A nanobody against Fe2+ transport system protein A

The nanobody covers a patch of helix, loop and strand on Fe2+ transport system protein A from Rhodospirillales. Structures and outcomes here are model predictions, and experiments might show something different.

Target sequence: MIDDCNDCCGDTKNDKTLADLKAGEQSTIICISGDDSLKRRLSSMGVVKGTQISLDRKAPLGDPRAYELMGYKLSLRQAEAKQIVIEG

Starting nanobody: QVQLQESGGGLVQAGGSLRLSCAASGRTDGIDTMGWFRQAPGKEREFVAAVKIRNGKTYNADSVKGRFTISRDNAKNTVSLQMNSLKPEDTAVYYCAAIVYDEETGEYEAYWGQGTQVTVSS

Numbering runs sequentially along each chain, without an antibody scheme. Initially, the target's Met70 is surrounded by the binder's Thr33, Phe37, Phe47, Ala50 and Tyr59, while its Tyr72 meets the binder's Ile99 and Tyr108. Each round is compared with the parent sequence, the best design so far.

Problem: Is predicted binding gained or reduced with A50F+Y108Q?

Solution: Greatly reduced. In the parent, CDR2's Ala50 touches the target's Met70 and CDR3's Tyr108 rests against Tyr72, but the variant has no reliable pose. Crowding at 50 or losing the ring at 108 could be responsible.

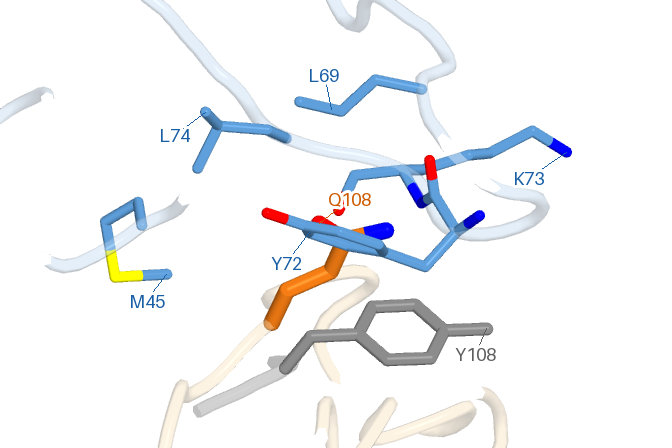
Y108Q overlaid on the earlier pose near target Met45, Leu69, Tyr72, Lys73 and Leu74, with the old side chain gray, the new orange and target residues blue. Here and below, any dashes link polar atoms that lie close in one sampled model; the text goes by what most predictions agree on, which may be fewer bonds.

Problem: Does Y59Q+Y108V improve modelled binding, or is it a liability?

Solution: It's a severe liability. The binder gives up two rings, CDR2's Tyr59 on the target's Met70 and Tyr108 on Tyr72, and its placement becomes uncertain. Neither substitution can be singled out.

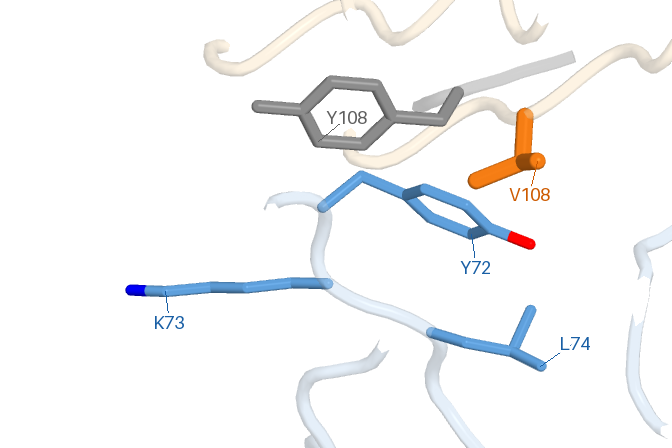
Y108V beside target Tyr72, Lys73 and Leu74.

Problem: Is I99T neutral as far as predicted binding goes?

Solution: No, it's highly detrimental. The binder's Ile99 lies against the target's Tyr72, whereas threonine yields no dependable pose. A smaller, polar side chain probably suits this hydrophobic contact poorly.

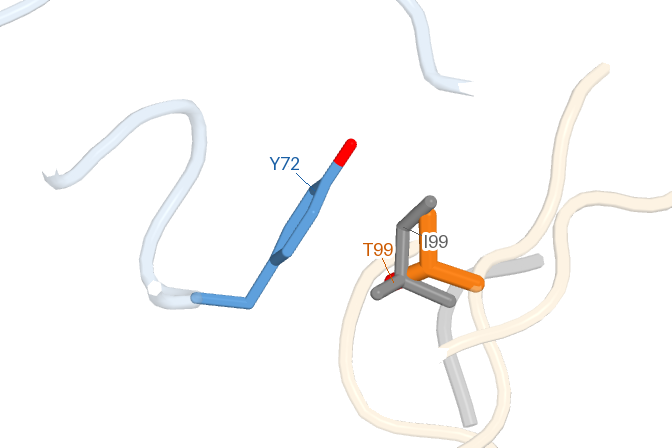
I99T beside target Tyr72.

Problem: Does Y108W compromise expected binding relative to the parent sequence?

Solution: Yes, badly. With tryptophan replacing the tyrosine that meets the target's Tyr72, the binder cannot be placed with confidence. The double ring may be too bulky.

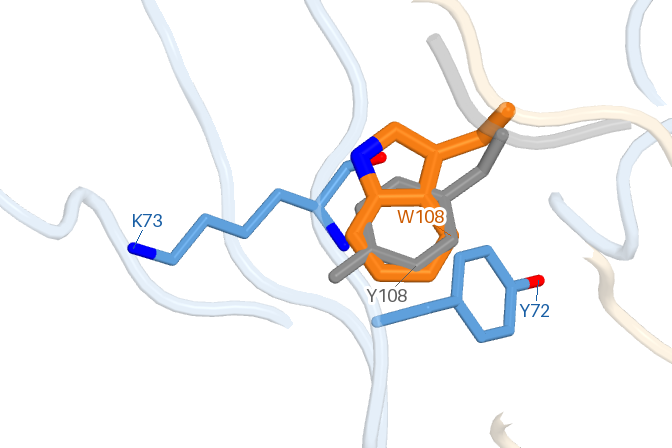
Y108W with target Tyr72 and Lys73.

Problem: Does computed binding rise or fall with I99V?

Solution: It falls. Valine still reaches the target's Tyr72, but with one carbon fewer than isoleucine it presumably buries less surface.

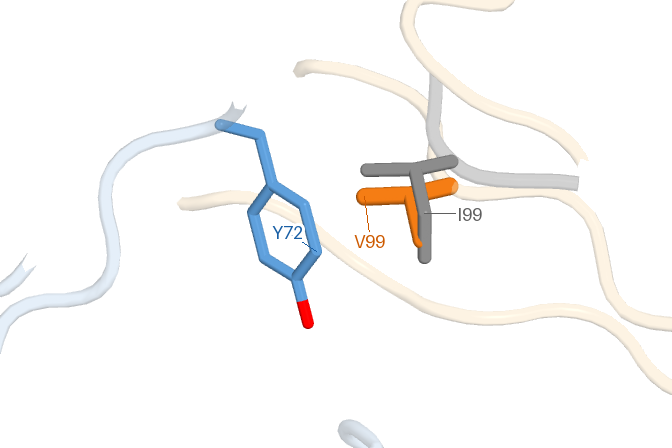
I99V next to target Tyr72.

Problem: Is Y108F an improvement or a liability for predicted binding?

Solution: A liability. Phenylalanine keeps the contact with the target's Tyr72 and lacks only the hydroxyl, so the contacts leave this loss unexplained.

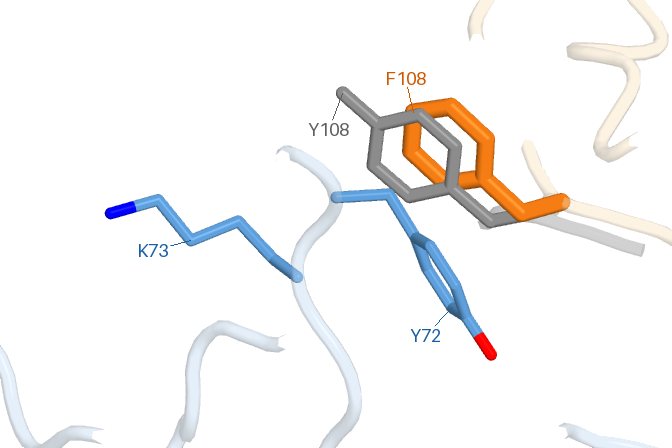
Y108F near target Tyr72 and Lys73.

Problem: Is D32E a neutral change for modelled binding?

Solution: No, it's beneficial, and it enters the parent sequence. Both acidic side chains at this CDR1 position only graze the target's Gly71 and Tyr72, so no new contact accounts for the gain.

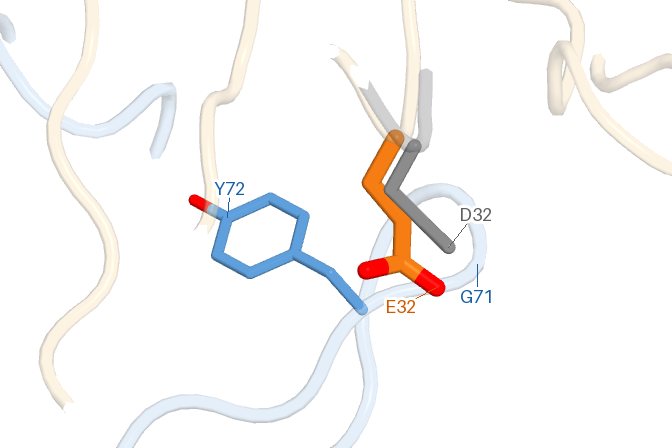
D32E with target Gly71 and Tyr72.

Problem: Does T33W weaken predicted binding relative to the parent?

Solution: Yes, sharply. CDR1's Thr33 touches the target's Met70 and hydrogen-bonds to its backbone. Tryptophan leaves the pose unresolved, plausibly because it loses the hydroxyl and overfills the space.

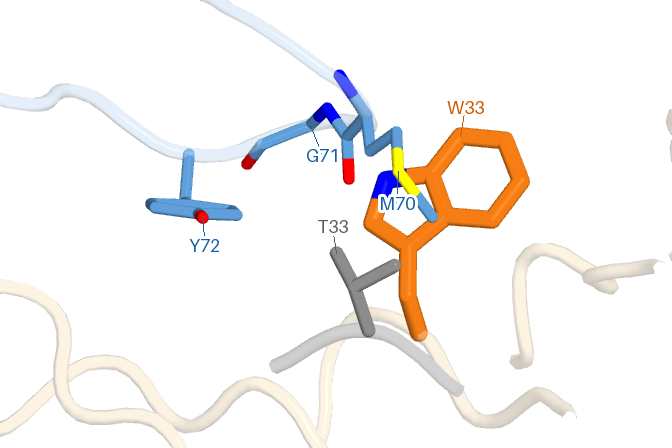
T33W near target Met70, Gly71 and Tyr72.

Problem: Is expected binding gained or reduced with K52S+Y59H?

Solution: Much reduced. In the parent, CDR2's Lys52 and Tyr59 both touch the target's Gly71 and hydrogen-bond to its backbone, and Tyr59 also covers Met70. Neither replacement holds a lasting contact. The binder's Ala110 settles against the target's Met45, evidently without compensating.

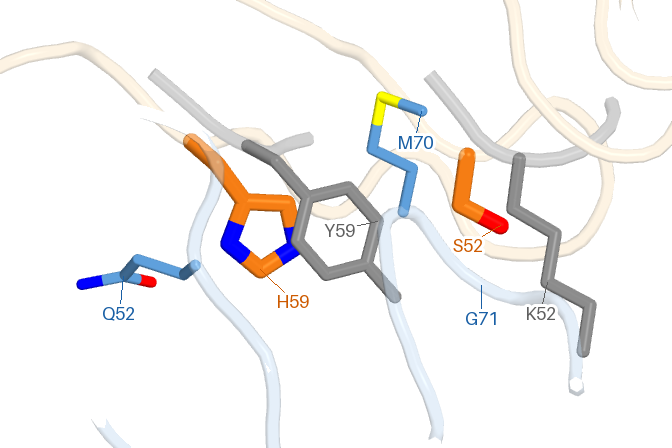
K52S+Y59H with target Gln52, Met70 and Gly71.

Problem: Does I99F improve predicted binding, or is it a liability?

Solution: It improves binding and joins D32E in the parent sequence. Isoleucine meets only the target's Tyr72, while phenylalanine also reaches Gly46 and Met70. The larger nonpolar surface likely fills the space between them better.

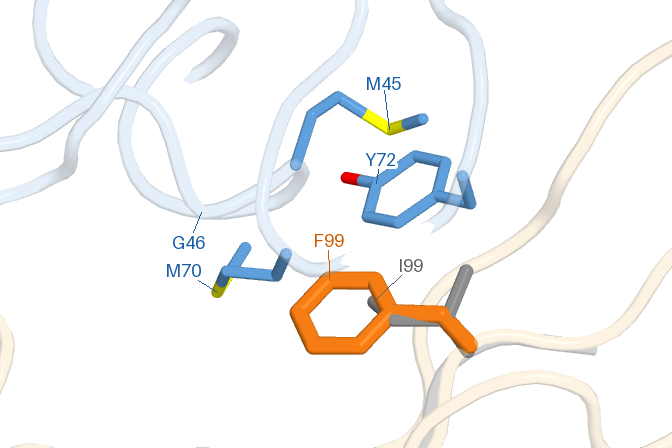
I99F among target Met45, Gly46, Met70 and Tyr72.

Problem: Is F99V neutral for computed binding?

Solution: No, it's very detrimental. Valine keeps the target's Tyr72 but loses Gly46 and Met70, supporting the idea that reach matters here.

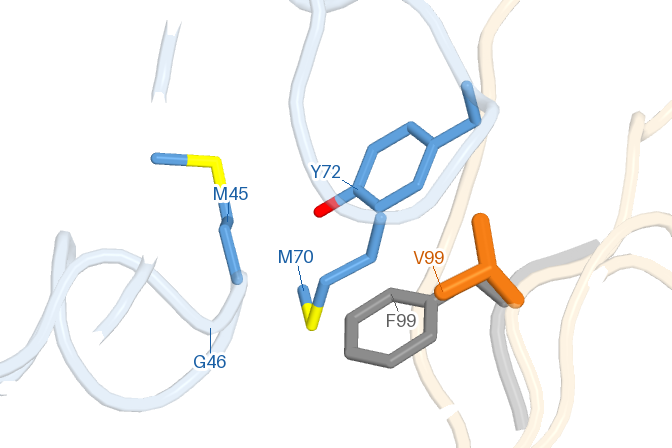
F99V with target Met45, Gly46, Met70 and Tyr72.

Problem: Does K52A compromise predicted binding?

Solution: No, it roughly matches the parent, which is retained. Alanine loses lysine's hydrogen bond and only brushes the target's Gly71, and the binder's Tyr59 also stops packing there. These contacts appear dispensable.

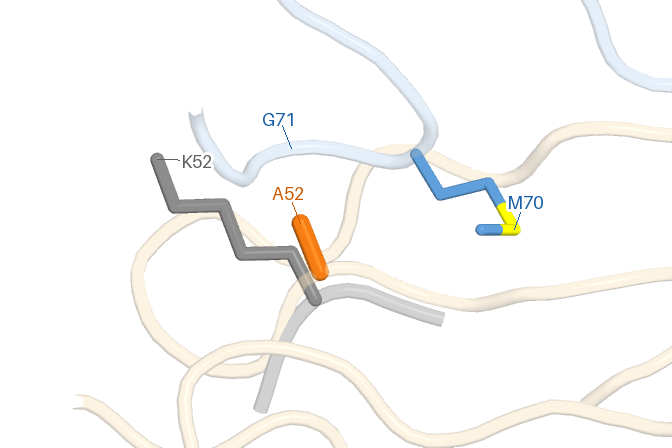
K52A beside target Met70 and Gly71.

Problem: Is modelled binding gained or reduced with F99R?

Solution: Heavily reduced. Phenylalanine nestles among the target's Gly46, Met70 and Tyr72, but arginine gives no trustworthy pose. Burying a charge in these largely nonpolar surroundings is probably costly.

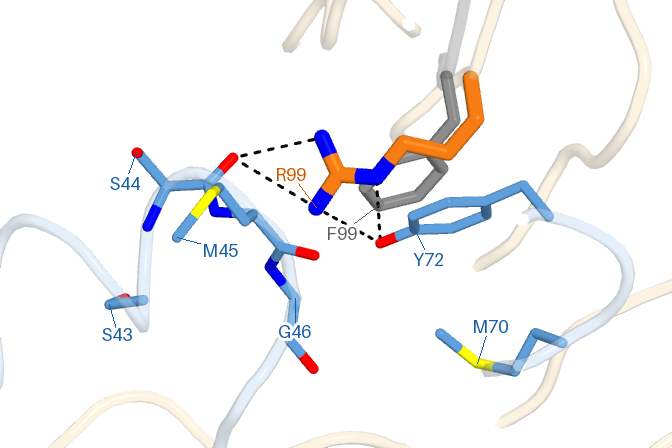
F99R near target Ser43, Ser44, Met45, Gly46, Met70 and Tyr72.

Problem: Does E32L+Y108I help or hurt predicted binding?

Solution: Neither; it's about neutral, and the parent stays. Leu32 skims the target's Tyr72 and loses glutamate's faint contact with Gly71. Ile108 keeps Tyr72 but not Lys73, which tyrosine reaches in this parent. A ring at 108 thus seems optional here, although the two substitutions could offset each other.

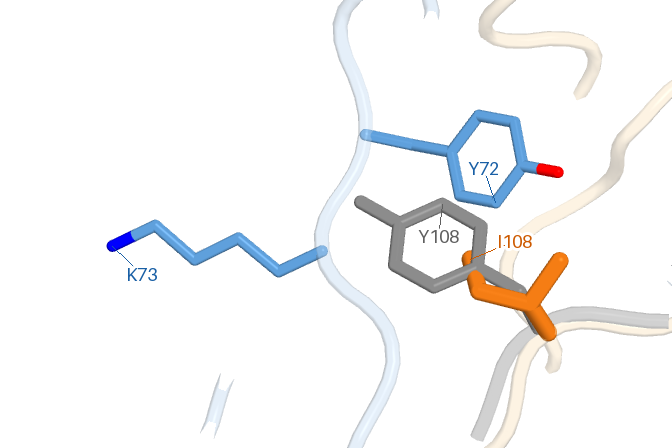
Y108I beside target Tyr72 and Lys73.

Problem: Is K52S alone neutral for expected binding?

Solution: Yes, essentially, so the parent is unchanged. Serine gives up lysine's packing and hydrogen bond at the target's Gly71 at no clear cost. This points to Y59H in the earlier K52S+Y59H loss, though that round had a different parent.

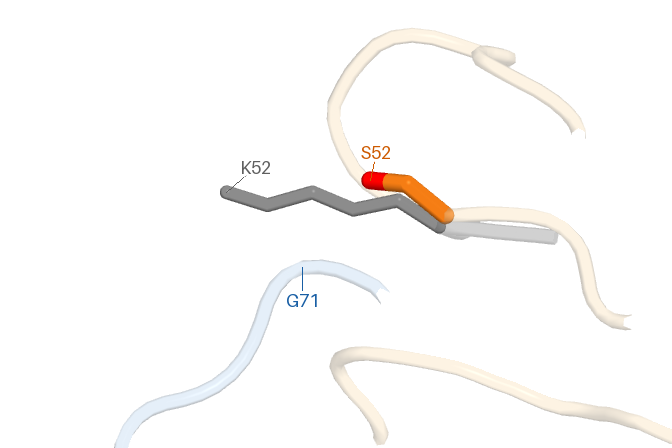
K52S near target Gly71.

Problem: Does A110D compromise predicted binding relative to the parent?

Solution: Yes, severely. CDR3's Ala110 lightly touches the target's helical Ser44 and Met45; aspartate grazes only Met45, and the pose moves. The binder's Thr33, Phe37 and Phe47 gain contact with Tyr72, but Phe37 leaves Gly46 and Val48, and the binder's Glu44 loses its salt bridge to Lys39. A carboxylate may be hard to accommodate against this helix.

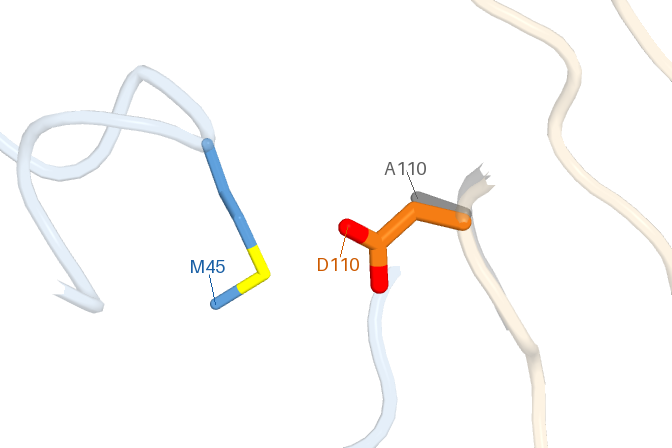
A110D near target Met45, with the old binder overlaid on the new pose.

Problem: Is computed binding gained or reduced with K52N+A110P?

Solution: Gained, and both enter the parent sequence. Asn52 keeps the hydrogen bond to the target's Gly71 backbone without lysine's packing. Pro110 sits against Ser44, which alanine merely brushed, while the binder's Tyr108 loses Lys73. Proline may fit snugly and stiffen CDR3, but neither substitution is tested alone.

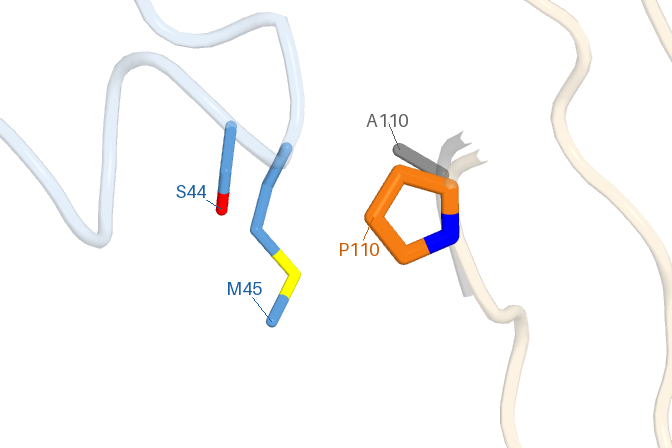
A110P with target Ser44 and Met45.

Problem: Does P110Y improve predicted binding, or is it a liability?

Solution: It's a liability, so proline stays. Tyrosine touches the target's Met45 and Tyr72 as well as Ser44, the binder's Tyr108 regains Lys73, and its Asn60 backbone hydrogen-bonds to the target's Gln52. However, Thr33 no longer packs against Met70, Asn52 loses its bond to Gly71, and Phe99 loses a contact it has in this parent with Met45. The added bulk seems to disturb more than it contributes.

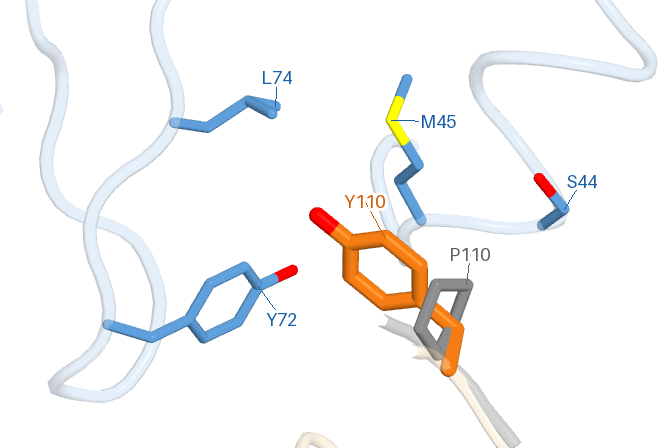
P110Y among target Ser44, Met45, Tyr72 and Leu74.

The best design overall carries D32E+K52N+I99F+A110P. It has a confidently modelled interface and is predicted to bind far better than the start.

Final nanobody: QVQLQESGGGLVQAGGSLRLSCAASGRTDGIETMGWFRQAPGKEREFVAAVNIRNGKTYNADSVKGRFTISRDNAKNTVSLQMNSLKPEDTAVYYCAAFVYDEETGEYEPYWGQGTQVTVSS

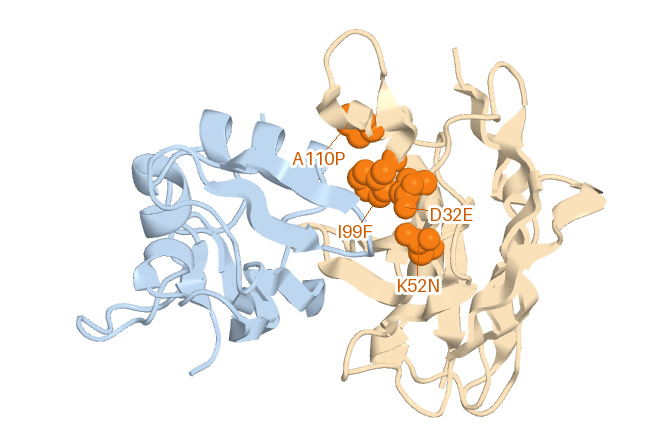
The whole final complex, with the target pale blue, the binder pale orange and side chains differing from the start as orange spheres.

The predictions favor a close, largely nonpolar fit around the target's Met70 and Tyr72. Binder position 99 does best with phenylalanine, which spans Met45, Gly46, Met70 and Tyr72; smaller, polar or charged residues fare worse. Thr33 and Tyr59 combine packing on Met70 with hydrogen bonds to the target's backbone and look worth keeping, along with Ala50. Tyrosine suits 108, though isoleucine is tolerated alongside E32L. Position 52 accepts several side chains, glutamate beats aspartate at 32 for unclear reasons, and compact, uncharged proline serves at 110 together with Asn52.

The binder's framework, never varied here, supplies the rest: Phe37 against the target's Gly46, Val48 and Met70, Phe47 against Gly50, Thr51 and Met70 with a backbone bond to Lys49, Glu46 against Lys49, Trp112 on Ser44, and Glu44 paired with Lys39. The binder's Asp62 lies near the target's Glu87, a possible repulsion left untested. The predictions argue against tryptophan at 33 or 108, phenylalanine at 108, a charge like arginine's at 99 or aspartate's at 110, and bulk at 110 that adds contacts at the expense of those around Met70.